The starting design is a 66-residue, three-helix minibinder modelled against ribosomal-protein-S5-alanine N-acetyltransferase from Vibrio. Its second and third helices make most of the contacts, and its tail hydrogen-bonds to the backbone of target strands. All structures and binding outcomes here are computed predictions, not measurements.

Target: MFKDFFNIDGKSYSISLLSVSDSKPITDYYKRNNKHLTQWEPRSNDNLEMQSNWQKYISSIIREYNLARFFSFVVKVDSKIVGIININDVKKKPHYSCNISYSSDLAYQGRGIIKSSIDIILEWMAKYQKIKYVTAYCMTNNKKSLKLLNSLNFQRIGLFKDYAIVNNEWKDFYLLKKELTQIF

Starting design: MTREEALRQSDEILKRARAISEQVPDDAEYHRQFRELLREFLRKLKDSPDAGDVAFYRRLIFGFAR

This is the structural model for those sequences.
Amino acid sequence: MFKDFFNIDGKSYSISLLSVSDSKPITDYYKRNNKHLTQWEPRSNDNLEMQSNWQKYISSIIREYNLARFFSFVVKVDSKIVGIININDVKKKPHYSCNISYSSDLAYQGRGIIKSSIDIILEWMAKYQKIKYVTAYCMTNNKKSLKLLNSLNFQRIGLFKDYAIVNNEWKDFYLLKKELTQIF
Amino acid sequence: MTREEALRQSDEILKRARAISEQVPDDAEYHRQFRELLREFLRKLKDSPDAGDVAFYRRLIFGFAR
């Protein structure tokens, strides 16, 4: 199991895998944040603001942890989820890579919370999941997220024009990649 | 399609992605082929009355920096 902590400005944040007890706080996270997040990803019909849906989703997610195919991490302060970081598309030979996605609470942006969380998670992926590379997909006009990825030493390796429809318009996405430092 | 069928097809997509990853060592080409595989899957889910799970299964398979 994974659990870790870090401090920013005198507050302690925790990082843990999304678990059955998180159905309420993750529902609350999306109630607070869906409006500002949907501009950066393709539209979906799922209702992330309904707790009963999360009870179903979490059981499927936990099955994926056991298969090491997907990990969903939640960042908390004072029992409140303020960030979500997902690792998906976990591949071994010949790539030894995975994909990362993330979002954060609007009120907690710009404080280094997601950067610190990703640093910790990627060290764990390198050491215990033997991952050498991480990819990310980011909409080309998402300047805040691109700045974050750059600060984490992700480099652009591709451009997918007209990759997905977001807000009724075809949008371009960058594919970015980071080589992980191996830890013994 | 039903929720159970959507879960089964998401597992099949992951198996096919594993097969592609073994055959295609170049990252950019893998991601192009994986993207097309995912688009095929999402098209099938679009007509499902239970397609509310579509974004969930999409997050299992891929996700975006936001």
């Amino acid at each position: 199991m994974f659990k870790d902590f870090f401090n920013i400005d005198g507050k302690s944040y925790s990082i843990s895998l999304l678990s059955v007890s998180d159905s309420k706080p993750i529902t609350d996270y999306y109630k607070r944040n869906n409006k500002h997040l949907t501009q950066w990803e393709p539209r979906s019909n799922d209702n992330l603001e309904m707790q009963s849906n999360w009870q179903k989703y979490i059981s499927s997610i936990i099955r994926e942890y056991n298969l090491a195919r997907f990990f969903s991490f939640v960042v908390k302060v004072d029992s409140k989820i303020v960030g979500i970081i997902n690792i998906n598309d976990v591949k071994k030979k010949p790539h030894y890579s995975c994909n990362i996605s993330y979002s954060s609470d609007l009120a907690y942006q710009g404080r280094g919370i997601i950067k610190s969380s990703i640093d910790i998670i990627l060290e764990w992926m390198a050491k215990y999941q033997k991952i050498k590379y991480v990819t990310a997909y980011c909409m080309t006009n998402n300047k805040k997220s691109l700045k974050l990825l750059n600060s984490l030493n992700f480099q652009r390796i591709g451009l997918f024009k007209d990759y997905a429809i977001v807000n009724n318009e075809w949008k371009d996405f960058y594919l970015l990649k980071k080589e992980l430092t191996q830890i013994f | 399609m039903t929720r159970e069928e959507a879960l089964r097809q998401s597992d099949e997509i992951l198996k096919r992605a594993r097969a592609i990853s073994e055959q295609v060592p170049d990252d950019a080409e893998y991601h192009r082929q994986f993207r097309e595989l995912l688009r095929e899957f999402l098209r099938k889910l679009k007509d499902s009355p239970d397609a509310g799970d579509v974004a969930f299964y999409r997050r299992l398979i891929f996700g975006f920096a936001r």

Edited residues belong to the binder, and their partners to the target.

Problem. A mutant changes Glu22 to Gly, Asp27 to Tyr, Phe34 to Leu and Phe56 to Tyr. Asp27 salt-bridges target Lys177, Phe56 packs against Tyr57 and Ile61, and the others make glancing contact. Would you predict a stronger or weaker binder?

Solution. Much weaker, with no reliable pose. Losing the salt bridge may contribute, but no edit is isolated.

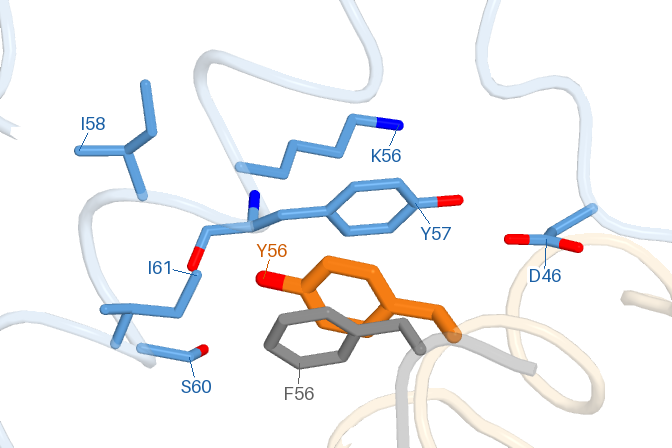
Phe56 to Tyr near target Tyr57 and Ile61, with the old side chain gray, the new orange and the target blue. Here and below, any dashes link polar atoms that lie close in one sampled model; the text goes by what most predictions agree on, which may be fewer bonds.

Problem. Arg58 grazes target Arg43. If the running best acquires Arg58 to Leu, which way does predicted binding move?

Solution. Sharply downward, and the pose becomes uncertain. So faint a contact does not explain this.

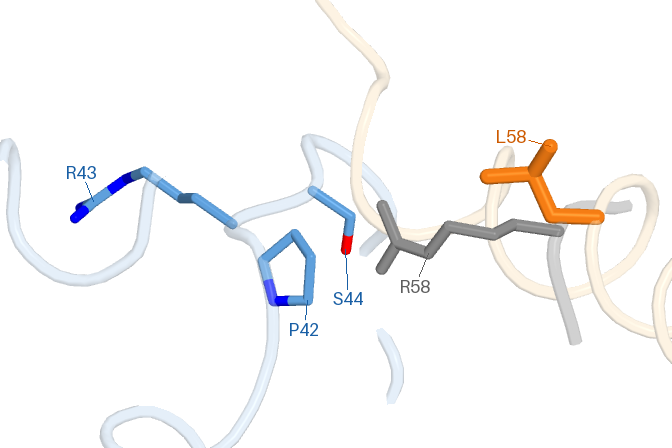
Arg58 to Leu near target Pro42, Arg43 and Ser44.

Problem. Asp11 and Ala55 brush target Arg69 and Ser44 respectively, while Leu60 packs against Ile61 and Phe70. Do Asp11 to Lys, Ala55 to Ser and Leu60 to Met render the binder less effective in the model?

Solution. No; about equally effective. Lys11 has no lasting partner, Ser55 meets target Ser44 and Asp46, and Met60 keeps Phe70 while trading Ile61 for Glu64. Gains and losses may cancel, and the starting design stays.

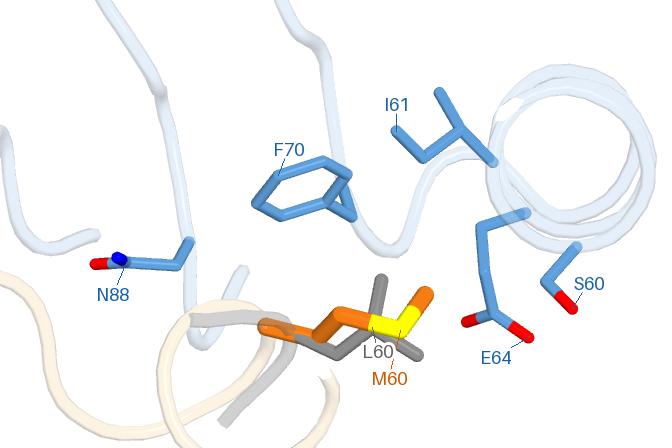
Leu60 to Met near target Ile61, Glu64 and Phe70.

Problem. Phe34 and Arg58 skim target Asp89 and Arg43 respectively, Leu42 has no steady partner, and Arg66 salt-bridges Glu41. Any predicted penalty from Phe34 to Lys, Leu42 to Gln, Arg58 to Leu and Arg66 to Thr?

Solution. None; a large bonus makes this the running best. Lys34 salt-bridges target Asp89, and Gln42 hydrogen-bonds to Ile165's backbone. Thr66 gives up the salt bridge but adds hydrogen bonds to Tyr102 and Asn142. These polar matches plausibly help, though the credit is shared. Leu58, harmful alone, is carried along without a steady contact.

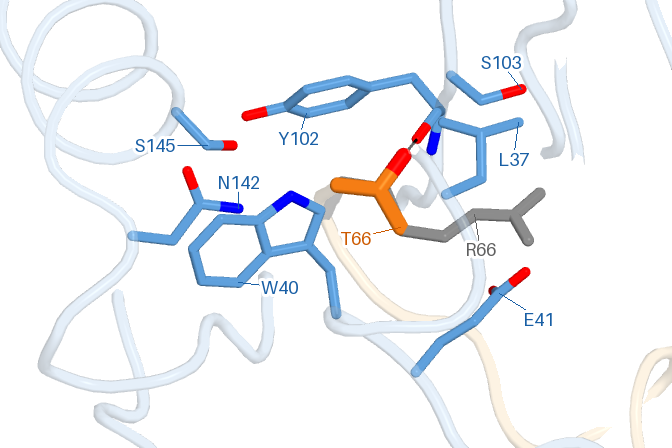
Arg66 to Thr near target Glu41, Tyr102 and Asn142.

Problem. Arg18 salt-bridges target Glu64 and Asp89, Arg39 bonds to Asp162's backbone, Asp53 pairs with Lys56, and Ala55 grazes Ser44. With Arg18 to His, Arg39 to Lys, Asp53 to Glu and Ala55 to His, would you predict stronger or weaker binding?

Solution. Neither; it is comparable, and the edits are dropped. Glu53 keeps its salt bridge, while Lys39 loses the backbone bond. His18 forfeits its bridges but hydrogen-bonds to target Arg69, perhaps compensating by removing a like-charge repulsion.

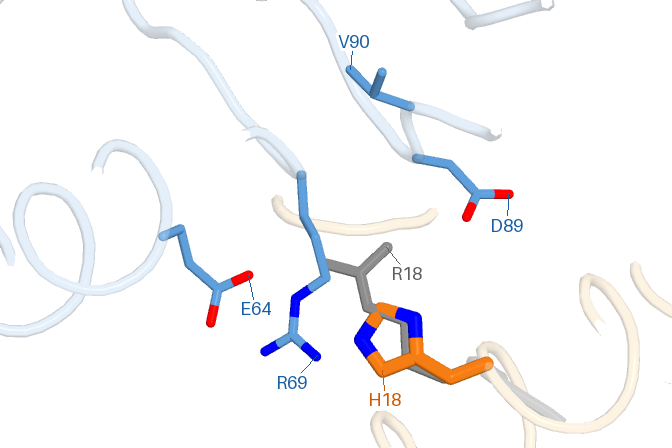
Arg18 to His near target Glu64, Arg69 and Asp89.

Problem. Ser21 hydrogen-bonds to target Asp89, Gln42 bonds to Ile165's backbone, and Phe62 brushes Asn88 and Tyr163. Given Ser21 to Gln, Gln42 to Ile and Phe62 to His, which way does predicted binding move?

Solution. Steeply downward, without a dependable pose. Isoleucine's side chain cannot hydrogen-bond as glutamine's does, which is one possible cause.

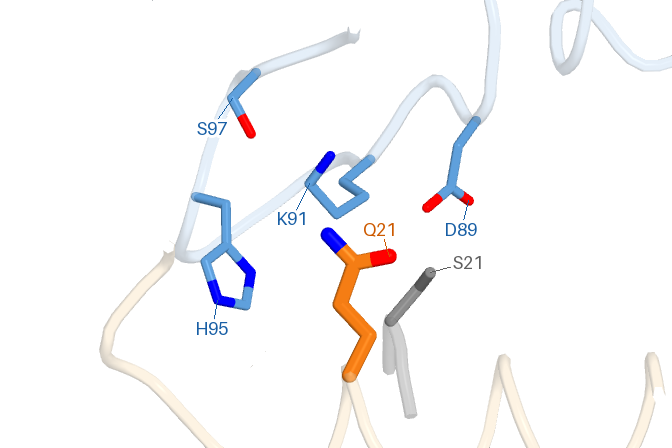
Ser21 to Gln near target Asp89 and Lys91.

Problem. Leu38 rests on target Tyr163, Phe56 on Trp54, Tyr57 and Ile61, and Ala65 on Tyr102 and Cys138. Arg59 salt-bridges Glu41 and Asp46. Do Leu38 to Ile, Phe56 to Leu, Arg59 to Glu and Ala65 to Glu make the modelled binder less effective?

Solution. Yes, far less, and no pose is trustworthy. Glu59 may repel the acids that arginine attracted, and Glu65 may crowd the tail.

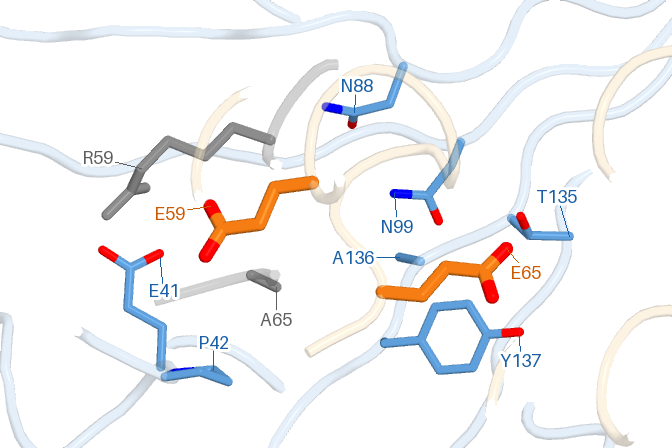
Ala65 to Glu and Arg59 to Glu near target Glu41, Pro42 and Tyr137.

Problem. Gln42 packs against target Pro42, Ala164 and Ile165, bonding to the last one's backbone. Any predicted penalty from Gln42 to Lys?

Solution. Yes, a large one. Lys42 only grazes Ile165, and binder Asp27 loses its bridge to target Lys177. A neutral amide probably suits this largely nonpolar spot better than a charge.

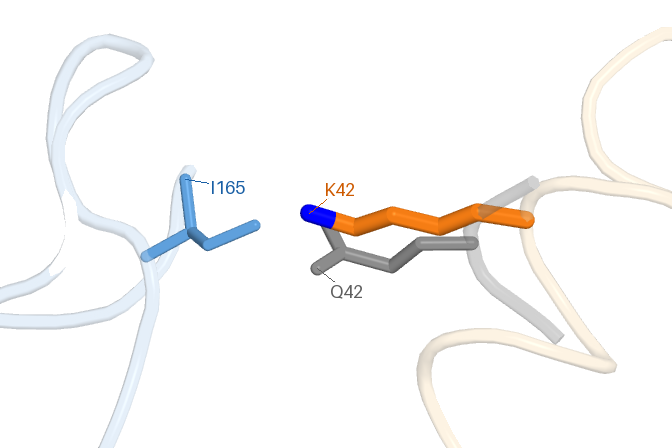
Gln42 to Lys beside target Ile165.

Problem. Asp53 salt-bridges target Lys56. With Asp53 to Glu alone, would you call the predicted binding stronger or weaker?

Solution. Stronger, giving a new running best. The bridge persists, and binder Pro25 gains a backbone bond to target His95, though other contacts fade. Glutamate's reach or greater helix preference may help; the contacts do not settle it.

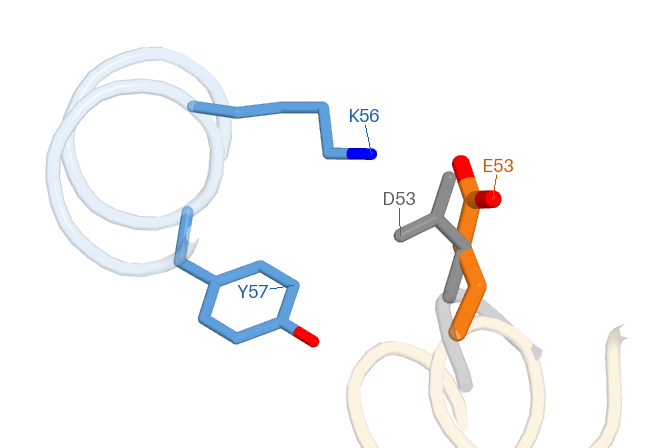
Asp53 to Glu near target Lys56 and Tyr57.

Problem. Pro25 and Gly63 bond through their backbones to target His95 and Asn99 respectively, Tyr30 bonds to Asp89, and Phe56 lies against Trp54, Tyr57 and Ile61. After Pro25 to Gln, Tyr30 to Asn, Phe56 to Trp and Gly63 to Ala, where does predicted binding go?

Solution. Far downward, with the placement uncertain. Added bulk at 56 or 63, or the missing ring at 30, could be responsible.

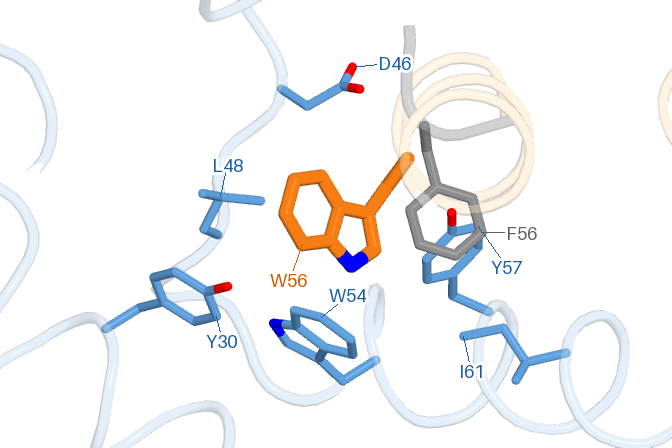
Phe56 to Trp near target Trp54, Tyr57 and Ile61.

Problem. Tyr30 contacts target Asp89 and Lys91, Gly52 skims the Ser44 loop, and Phe64 packs against Tyr137, Tyr163 and Phe173 while pairing backbones with Tyr102. Do Tyr30 to Ala, Gly52 to Ala and Phe64 to Pro leave the binder less effective in the model?

Solution. Yes, much less, with no convincing pose. Proline lacks a backbone NH and may disrupt the pairing, although the other edits could also matter.

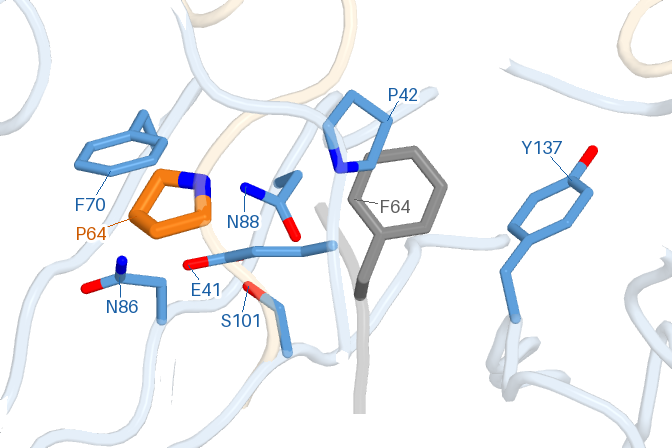
Phe64 to Pro near target Glu41, Pro42 and Tyr137.

Problem. Pro25 bonds to target His95, Tyr30 to Asp89, and Phe64 to Tyr102 amid aromatic neighbors. Any predicted penalty from Pro25 to Thr, Tyr30 to Phe and Phe64 to Val?

Solution. None; it's a bonus, and this mutant becomes the running best. Thr25 keeps the backbone bond, and Phe30 packs against target Asp89 and Lys91 without a hydroxyl. Val64 loses Tyr163 but retains the Tyr102 pairing. Valine's preference for extended backbones may help, though no edit is isolated.

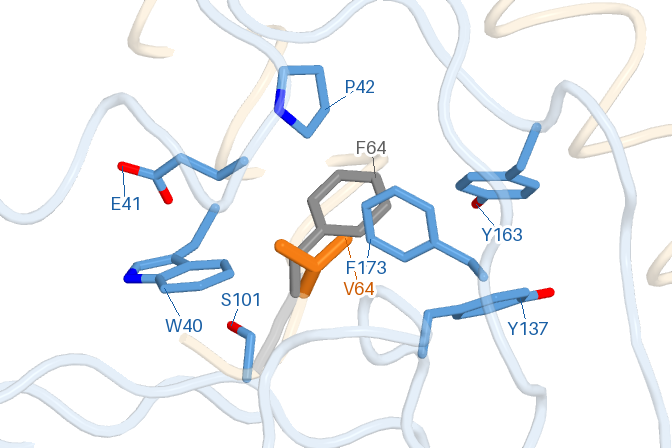
Phe64 to Val near target Tyr137, Tyr163 and Phe173.

Problem. Phe30 rests on target Asp89 and Lys91, Glu53 now on Tyr57, Leu58 on Pro42 and Arg43, and Leu60 on Phe70. With Phe30 to Tyr, Glu53 to Gln, Leu58 to Thr and Leu60 to Met, would you predict stronger or weaker binding?

Solution. Weaker. Tyr30 regains its bond to target Asp89 and Met60 keeps Phe70, but Gln53 trades Tyr57 for Ser60 and Thr58 loses steady contact. Lost packing may outweigh the added hydrogen bonds.

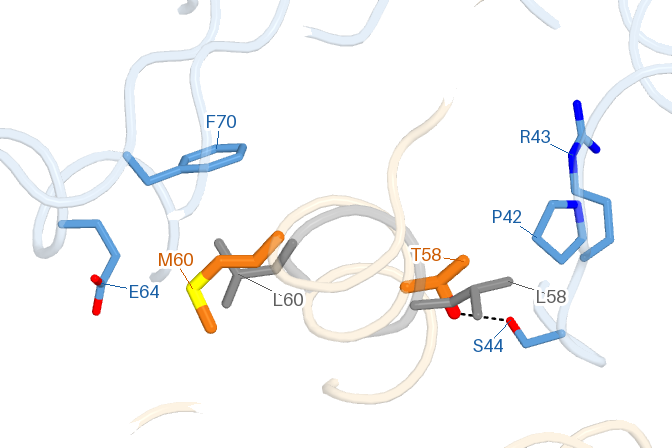
Leu60 to Met and Leu58 to Thr near target Pro42, Arg43 and Phe70.

Problem. Gly63's backbone bonds to target Asn99. If the running best acquires Gly63 to Glu, which way does predicted binding move?

Solution. Sharply downward, leaving no credible pose. This turn into the tail probably needs glycine's small size or flexibility, consistent with the earlier mutant containing alanine here.

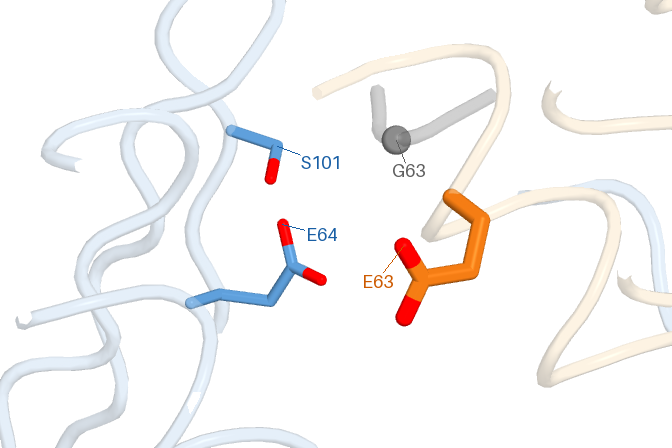
Gly63 to Glu near target Glu64 and Ser101.

Problem. Arg39, Gln42 and Thr66 bond to the backbones of target Asp162, Ile165 and Tyr102 respectively, while Phe62 grazes Pro42 and Asn88. Do Arg39 to His, Gln42 to Asn, Phe62 to Leu and Thr66 to Ser render the modelled binder less effective?

Solution. Yes, by far, and its pose is unresolved. Shorter side chains at 39 and 42 may fall short of their partners.

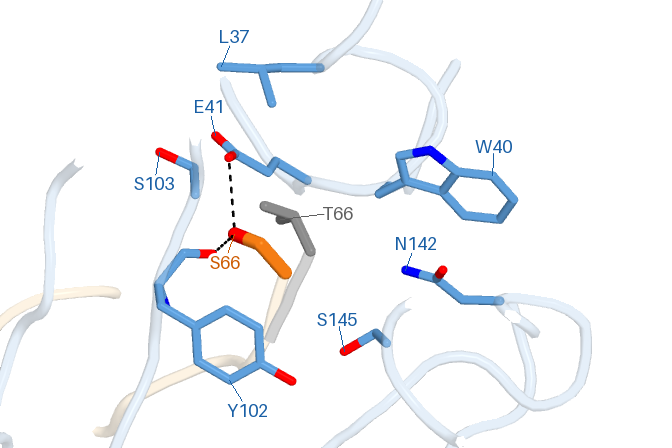
Thr66 to Ser near target Trp40, Glu41 and Tyr102.

Problem. Leu38 packs against target Tyr163 and Ala164, Arg39 contacts Asp162 and Trp170, Ala51 brushes Asn53, and Arg59 lies against Leu48. Any predicted penalty from Leu38 to Val, Arg39 to Asp, Ala51 to Phe and Arg59 to Asn?

Solution. Yes, a heavy one, and the binder shifts. Asn59 bonds to target Pro42's backbone, but Val38 loses steady contact, and Asp39 and Phe51 make only glancing ones. The second helix's loosened grip is a plausible cause.

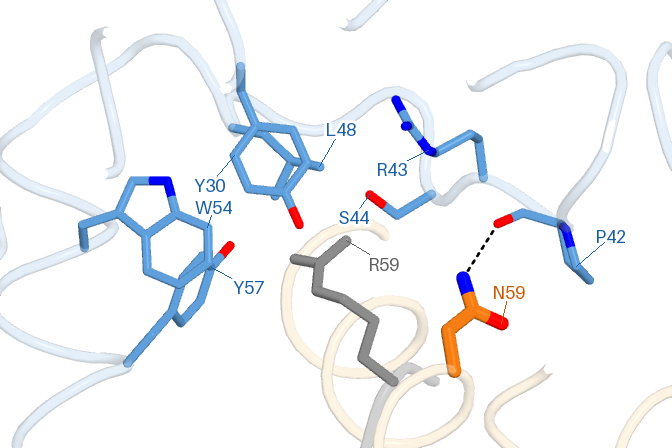
Arg59 to Asn near target Pro42, Arg43 and Leu48.

The overall best carries Thr25, Phe30, Lys34, Gln42, Glu53, Leu58, Val64 and Thr66. It is predicted to bind far better than the start, with a confidently modelled interface.

Final design: MTREEALRQSDEILKRARAISEQVTDDAEFHRQKRELLREFQRKLKDSPDAGEVAFYLRLIFGVAT

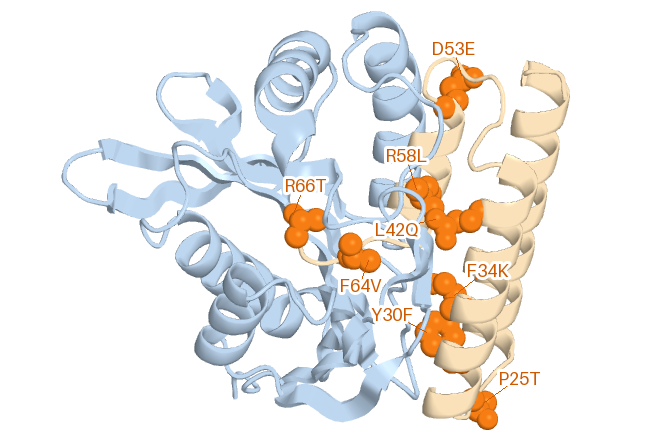
The final complex, with the target pale blue, the binder pale orange and changed side chains as orange spheres.

The predictions favor a tail that bonds to target Asn99, Tyr102 and Tyr137 through its backbone, with glycine at binder position 63, a hydrophobic residue at 64, alanine at 65 and threonine at 66. On the second helix, they favor Asp27 and Lys34 opposite target Lys177 and Asp89, a ring at 30, and Leu38, Arg39 and Gln42 along the target's Asp162 to Ile165 stretch. On the third, the best design uses Glu53 and Phe56 against target Tyr57, and Leu60 against Phe70.

The clearest edits to avoid are Gln42 to Lys and Gly63 to Glu, each predicted to be very costly alone. Proline at 64 and acids at 39, 59 or 65 are suspect only from combined edits. Leu58 depends on context, so the predictions support it only alongside the edits it arrives with.